Target, an archaeal FAS1 domain-containing protein: MENIKMLNIIEVTSKEGGFSTLLKAAKVAGLVDTLSNDGPFTLFAPTDDAFSKIPSETLKELLNEPEKLKKILEFHVVKGKIMTSAAKDMTEPMEVETLNGKKLKLDPFKHLINDEAQFVKPDVEADNGVIHIIDTVLMPS

Starting antibody Fv: VH: QVQLQQSGGGSVKPGGSLKLSCSASGFTFSKYEMSWVRQTPEKRLEWVASMTSKGYTSYPDTVKGRFTISRDTVKNIVYLQMSSLRSEDTAMYYCVRREYPDDYWGQGTTVTVSS VL: DVLLTQTPLSLPVSLGEQASISCRSSQSLYKYFGINVLEWYLQKPGQSPKLLIYKASDRASGVPDRFSGSGSGTDFTLKISRVEAEDLGIYYCFQSLGGRPTFGGGTKLEIK

Predicted structure:
Amino acid sequence: MENIKMLNIIEVTSKEGGFSTLLKAAKVAGLVDTLSNDGPFTLFAPTDDAFSKIPSETLKELLNEPEKLKKILEFHVVKGKIMTSAAKDMTEPMEVETLNGKKLKLDPFKHLINDEAQFVKPDVEADNGVIHIIDTVLMPS
Amino acid sequence: QVQLQQSGGGSVKPGGSLKLSCSASGFTFSKYEMSWVRQTPEKRLEWVASMTSKGYTSYPDTVKGRFTISRDTVKNIVYLQMSSLRSEDTAMYYCVRREYPDDYWGQGTTVTVSS
Amino acid sequence: DVLLTQTPLSLPVSLGEQASISCRSSQSLYKYFGINVLEWYLQKPGQSPKLLIYKASDRASGVPDRFSGSGSGTDFTLKISRVEAEDLGIYYCFQSLGGRPTFGGGTKLEIK
């Protein structure tokens, strides 16, 4: 008897609902296959409400720039599975390297990611990693 | 060694403006959150501004729209521009480098708002 | 924002006595991460505040073990097992959830 198949990151994100902009952006950026098939990954997934904080003209421009959009989306992805339980032994915020090559700051003491986003719902598991739902789109700088 | 040297305080009438300065040395200035915390005559501590290393600013409602935090990364100075000052803004203002768990505090600068 | 309520406001003690200070938070400081994100500061006369305790119970570097923090969620306590003269000053609890920090109202520790 086999275990029930767990959904990959893309399938879990689609099933959760409220991620239409993120999924569209992942498609435009050419990241769907990577997030579906590779890993394990940690995805910091902005909601549609998070994307609505971006001026609509700016978002339209990003969706027409796949290479820039890919770098922004890769800033939301870390290799490995980082669960909130990792904070138990932390004494200071941690920096982690993203697929973009730039580092994210994880701050469980303020409940902030990169000093800008808060968790909406962390630790949503997928068969190739974990999803942390966040309220703000992370911008590499 | 980390040093935060403050200046720019003084007395001003209600409705006036004042700009506080905090000169930073001994660390990579652009990597740290900088904030301003004030201590009232009643010894209450109140956060009044912060700027993250990414440049995001935050303010409590009591000063939002009246106070602005900024920094000059060439000179390594963080500023607090205060406008529309009220008597309840009278306090000792501290510049703080926030780094969990170890914060560094400046020496304090007194601001007095009185007729 | 998170409201922190400290009691007592003034705490007179004799040297060598135990002191106990309470901090109550309007929101749980123990959420997704399994840690309590509450700090304690001491401001000695003429000085800026200095960190004593973080994560509700961990002593900062150089803080004597007569200082101990406890509590979880919304209710926290700082204890000083044997008060010494250098412990006098104002104690504040502190939190910074969402990058919006607040302080408790302070507790003045003074000699009888």

The site centered on the target's Pro108–Phe109–Lys110 loop and the adjoining strand residue His111. At the start, light CDR-L1 covered His111, Phe119 and the helix bearing Thr84 and Ala87, while heavy CDR-H2 met the Asn114–Glu116 loop. Antibody residues are labeled heavy or light and numbered sequentially along each chain; unlabeled residues are the target's. All structures and binding effects described here came from prediction, not experiment.

The first mutant, light S96E, was expected to enhance affinity greatly and became the best design so far. The CDR-L3 serine had only grazed Phe109 and Lys110, whereas glutamate packed against Lys110, and heavy Arg98 no longer sat close to that lysine. A more welcoming charge environment for Lys110 was the likely benefit.

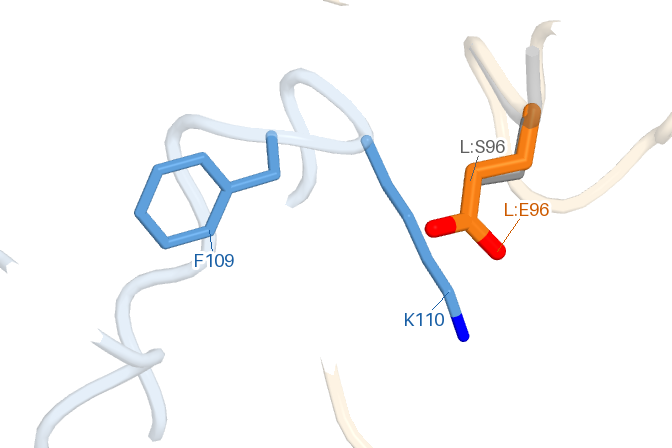
Light S96E beside Phe109 and Lys110, with the old side chain gray, the new one orange and target residues blue. Throughout, dashed lines are the polar contacts of just the one model drawn; only those that persist from model to model count as bonds in the text.

Heavy Y100F was predicted to be harmful. Without its hydroxyl, the CDR-H3 ring still lay on Phe109 and also reached Thr91, so the contacts offered no clear reason for the setback.

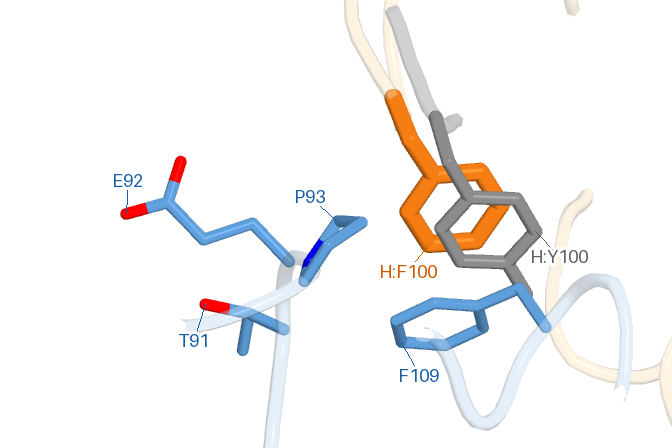
Heavy Y100F with Thr91, Glu92, Pro93 and Phe109.

The calculation disfavored light K31L. Leucine packed on His111, which the CDR-L1 lysine had merely brushed, but closer contact alone was evidently not enough.

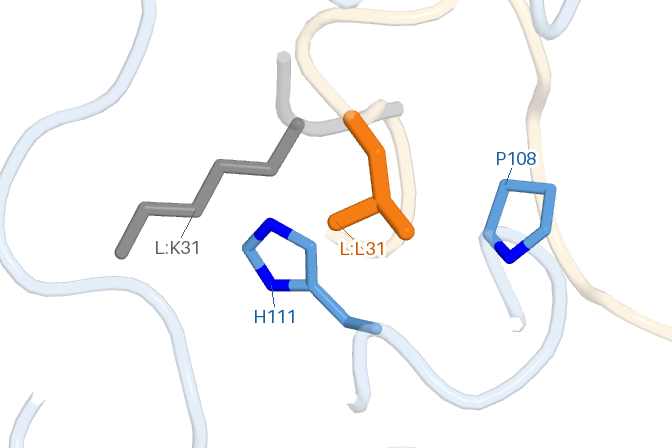
Light K31L near Pro108 and His111.

Light F33G was predicted to be harmless but no improvement, and was not kept. Glycine gave up the ring's packing on Thr84, Ala87, Pro108, His111 and Phe119. Neighboring light Tyr32 traded its backbone hydrogen bond to Thr84 for packing, so the loop may have adjusted to compensate.

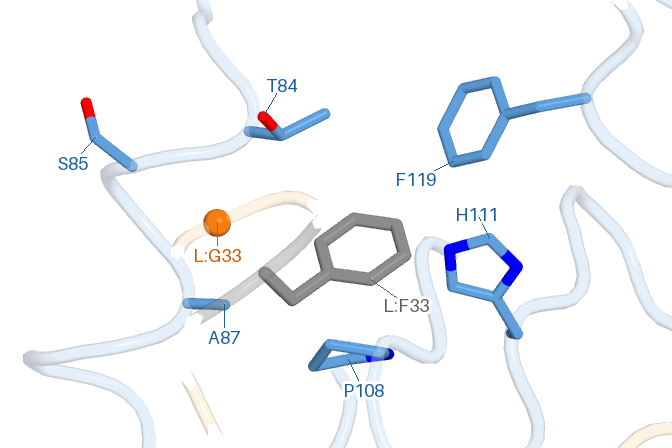
Light F33G with Thr84, Ala87, Pro108, His111 and Phe119.

Light Y32F + F33A + E96Q was computed to be strongly unfavorable. Light Phe32 took over the patch vacated by light Phe33 but lost the tyrosine's contact with Pro122 and backbone bond to Thr84. Light Gln96 still touched Lys110, now without a complementary charge, and heavy Tyr56 let go of Glu116. Any of these could have contributed.

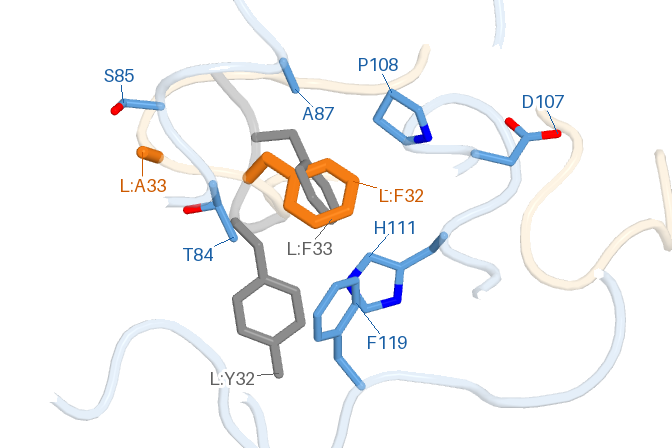
Light Y32F + F33A with Thr84, Ala87, Pro108, His111 and Phe119.

Light V37W was expected to reduce affinity sharply. The CDR-L1 valine had packed on Phe109, and with tryptophan there the complex could not be modeled reliably. The space probably could not take so large a ring.

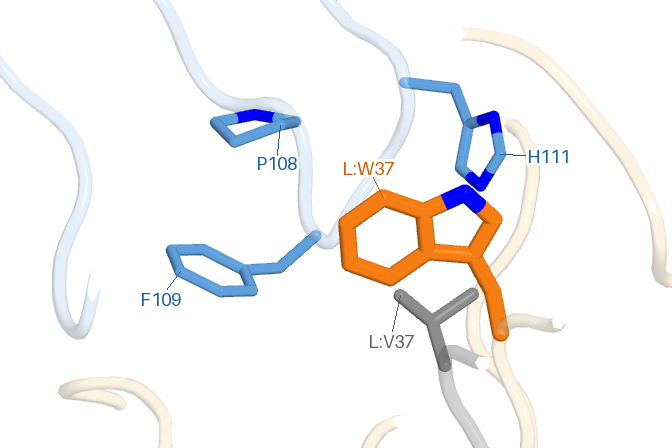
Light V37W near Pro108, Phe109 and His111.

Heavy S53T + K54Y, in CDR-H2, was disfavored by the calculation. Threonine stayed as peripheral as serine. Tyrosine replaced the lysine's hydrogen bond to Asn114 with bonds to the backbone of Lys103 and Lys105. Removing a positive charge near acidic Asp115 and Glu116 may have outweighed those additions.

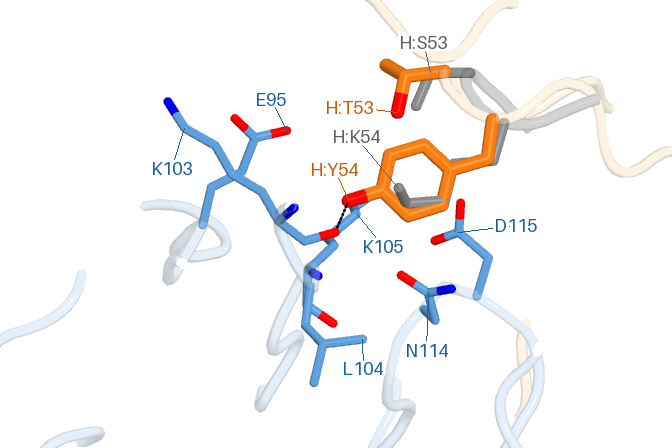
Heavy S53T + K54Y with Lys103, Lys105, Asn114 and Asp115.

Heavy E33W + heavy Y100F + light L97N was predicted to be helpful and became the best design so far. In CDR-H1, tryptophan gave up the glutamate's salt bridge to Lys110 but packed on Lys110, Leu112 and Asp115, hydrogen-bonding to the last. Heavy Glu99 now paired with Lys105 and Lys110, despite nearby Asp107. Light Asn97 bonded to His111 and Gln118, where leucine had only packed on His111. Heavy Phe100 again touched Thr91 and Phe109; since it had been unfavorable alone, the other substitutions more plausibly drove the gain.

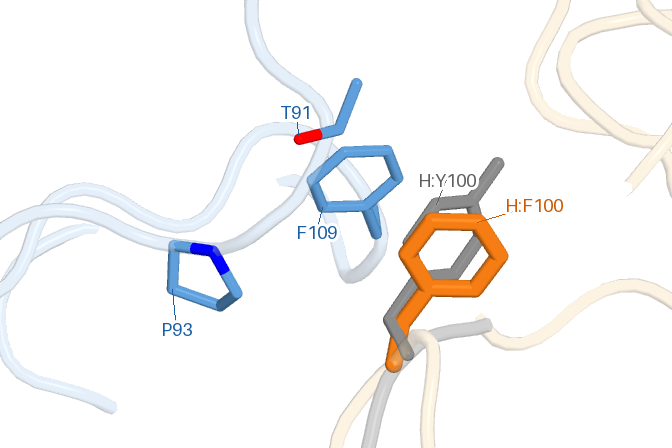
Heavy Y100F with Thr91, Pro93 and Phe109.

Light Y54W + N97L was computed to be unfavorable. The framework tryptophan packed on Thr91 and Phe109, where tyrosine had hardly reached Thr91. Leucine, however, could not keep the bonds to His111 and Gln118, and heavy Glu99 lost its salt bridge to Lys110. This hinted at the value of light Asn97 without isolating it.

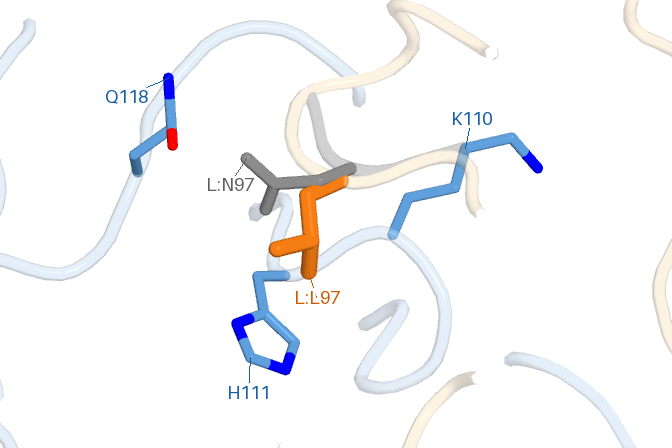
Light N97L beside Lys110, His111 and Gln118.

The calculation favored light K31L + Y32T, making it the best design so far. Tyrosine had packed on Thr84, Pro108, His111 and Phe119. The smaller threonine hydrogen-bonded to His111 through both backbone and side chain, and packed on Phe119 and Pro122. Leucine again rested on His111. Its earlier poor showing suggested that the benefit came from threonine or from the pairing.

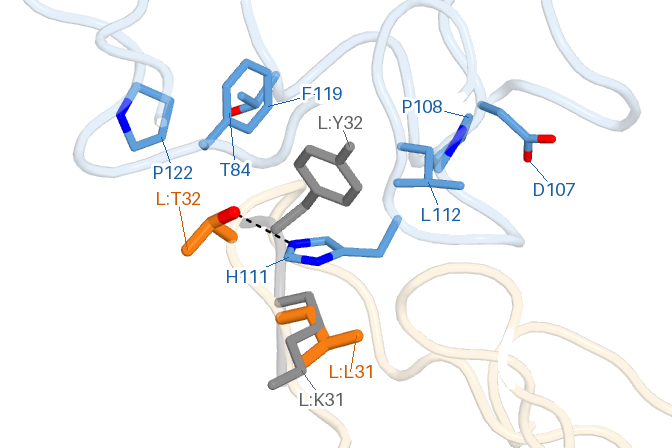
Light K31L + Y32T with Thr84, Pro108, His111, Phe119 and Pro122.

Light E96M + G98I + G99L was predicted to be very harmful. No dependable complex emerged. The mutant removed the acid beside Lys110 and added bulk at two CDR-L3 glycines, of which light Gly98 had bonded backbone to backbone with Lys110. Lost charge, crowding or an altered loop shape could each have been responsible.

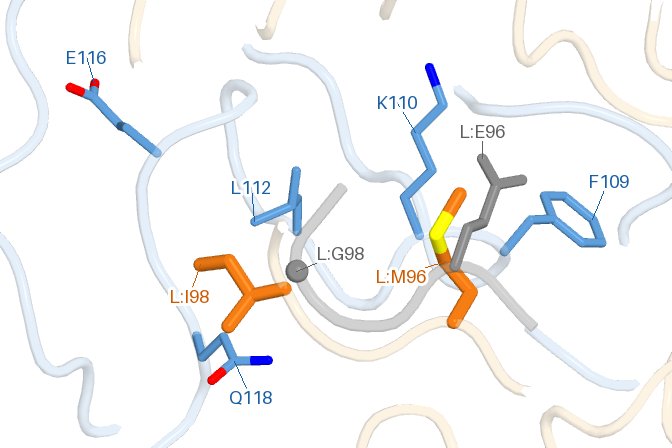
Light E96M + G98I near Phe109, Lys110 and Leu112.

Light T32R + K55Y + G99M was expected to reduce affinity severely. Its placement was too uncertain to read contacts from. It replaced both the threonine bonded to His111 and the CDR-L2 lysine bonded to the backbone of Ala87, Lys88 and Met90, anchors that arginine and tyrosine might not reproduce.

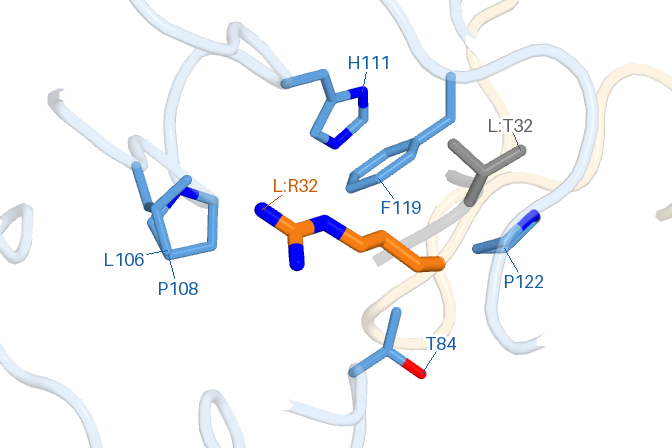
Light T32R with Pro108, His111, Phe119 and Pro122.

Light F33I + G99V was strongly disfavored by the calculation. This mutant also lacked a reliable binding mode. Light Gly99 had only skimmed Lys110 and Leu112, but glycine permits backbone shapes that valine resists. Loss of the aromatic ring on Pro108 and His111 was another possible cause.

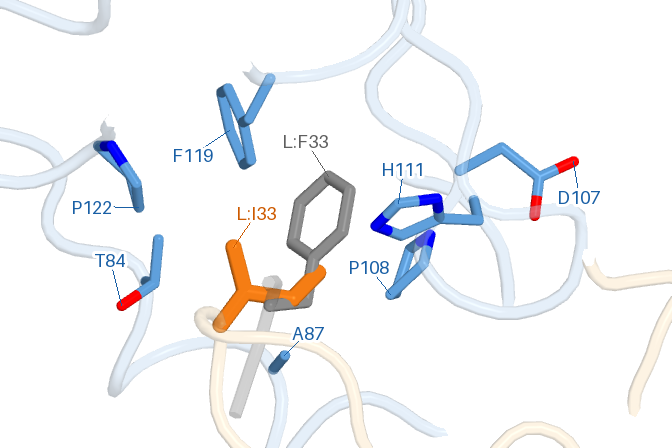
Light F33I, laid onto the earlier design's pose, with Ala87, Pro108, His111 and Phe119.

Heavy F100L + heavy P101A + light T32V was computed to be highly unfavorable. Leucine kept Phe109 but lost Thr91, and alanine lost the proline's contact with Glu92. Valine, shaped like threonine but lacking its hydroxyl, packed on His111 without either hydrogen bond. Heavy Lys54 also lost its bonds to Asn114 and Glu116, so the damage could not be assigned to one substitution.

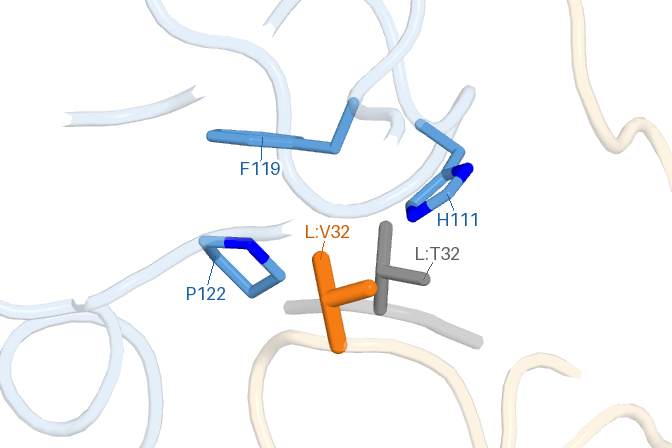
Light T32V beside His111, Phe119 and Pro122.

Heavy P101A + light T32R + light F33P was predicted to be severely harmful. The model found no trustworthy arrangement. Removing a proline from CDR-H3 and inserting one into CDR-L1, next to a bulky arginine, may have reshaped both loops.

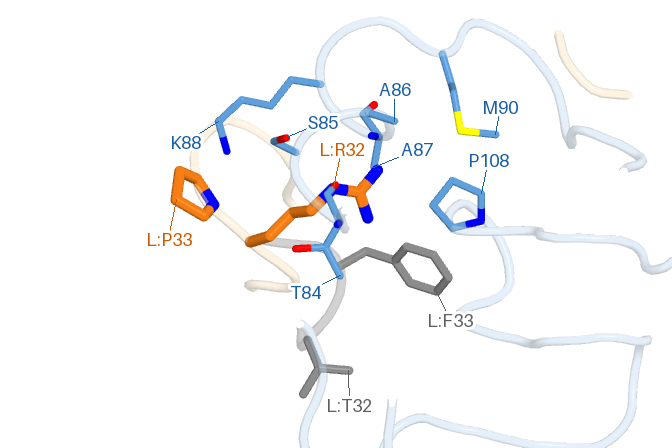
Light T32R + F33P, laid onto the earlier design's pose, near Thr84, Ala87, Lys88 and Pro108.

Light F33A was expected to reduce affinity. Alanine made only glancing contacts where the ring had packed on Ala87, Asp107, Pro108, His111 and Phe119, and light Thr32 switched its backbone bond from His111 to Thr84. Glycine had been tolerated here beside light Tyr32, so the ring perhaps mattered more once its neighbor was small.

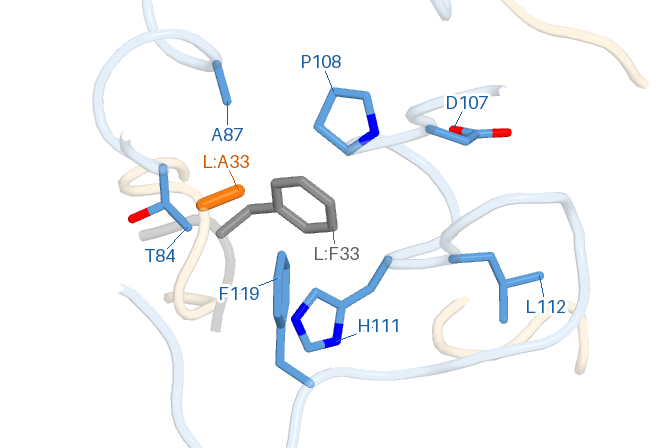
Light F33A with Ala87, Asp107, Pro108, His111 and Phe119.

The best design overall carried heavy E33W + Y100F and light K31L + Y32T + S96E + L97N. It had a confidently modeled interface and was expected to bind far better than the start.

Final sequence: VH: QVQLQQSGGGSVKPGGSLKLSCSASGFTFSKYWMSWVRQTPEKRLEWVASMTSKGYTSYPDTVKGRFTISRDTVKNIVYLQMSSLRSEDTAMYYCVRREFPDDYWGQGTTVTVSS VL: DVLLTQTPLSLPVSLGEQASISCRSSQSLYLTFGINVLEWYLQKPGQSPKLLIYKASDRASGVPDRFSGSGSGTDFTLKISRVEAEDLGIYYCFQENGGRPTFGGGTKLEIK

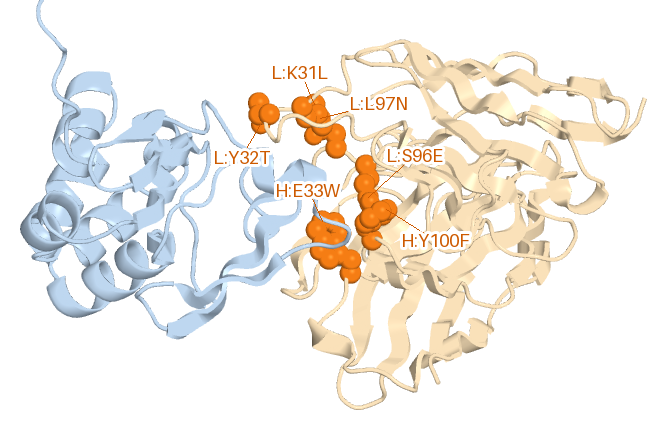
The final complex, with the target pale blue, the antibody pale orange and side chains that differ from the start as orange spheres.

Overall, the predictions favored a binder built around Phe109, Lys110 and His111. The clearest single gain was an acid at light 96 beside Lys110, which was ultimately also held by heavy Glu99, heavy Trp33 and the backbone of light Gly98. At His111 they favored small hydrogen-bonding side chains, light Thr32 and Asn97, although both arrived in combinations. Alongside light Thr32, an aromatic at light 33 was preferred over Pro108 and Phe119. Phe109 was covered by a compact light Val37 and a ring at heavy 100, while lysines at heavy 54 and light 55 bonded to the flanks of the site.

The predictions argued against great bulk at light 37 and, less directly, against arginine at light 32 or replacing heavy Pro101 or the CDR-L3 glycines, changes tested only with others. Added packing alone was a poor guide, and a substitution's predicted value could depend on its neighbors.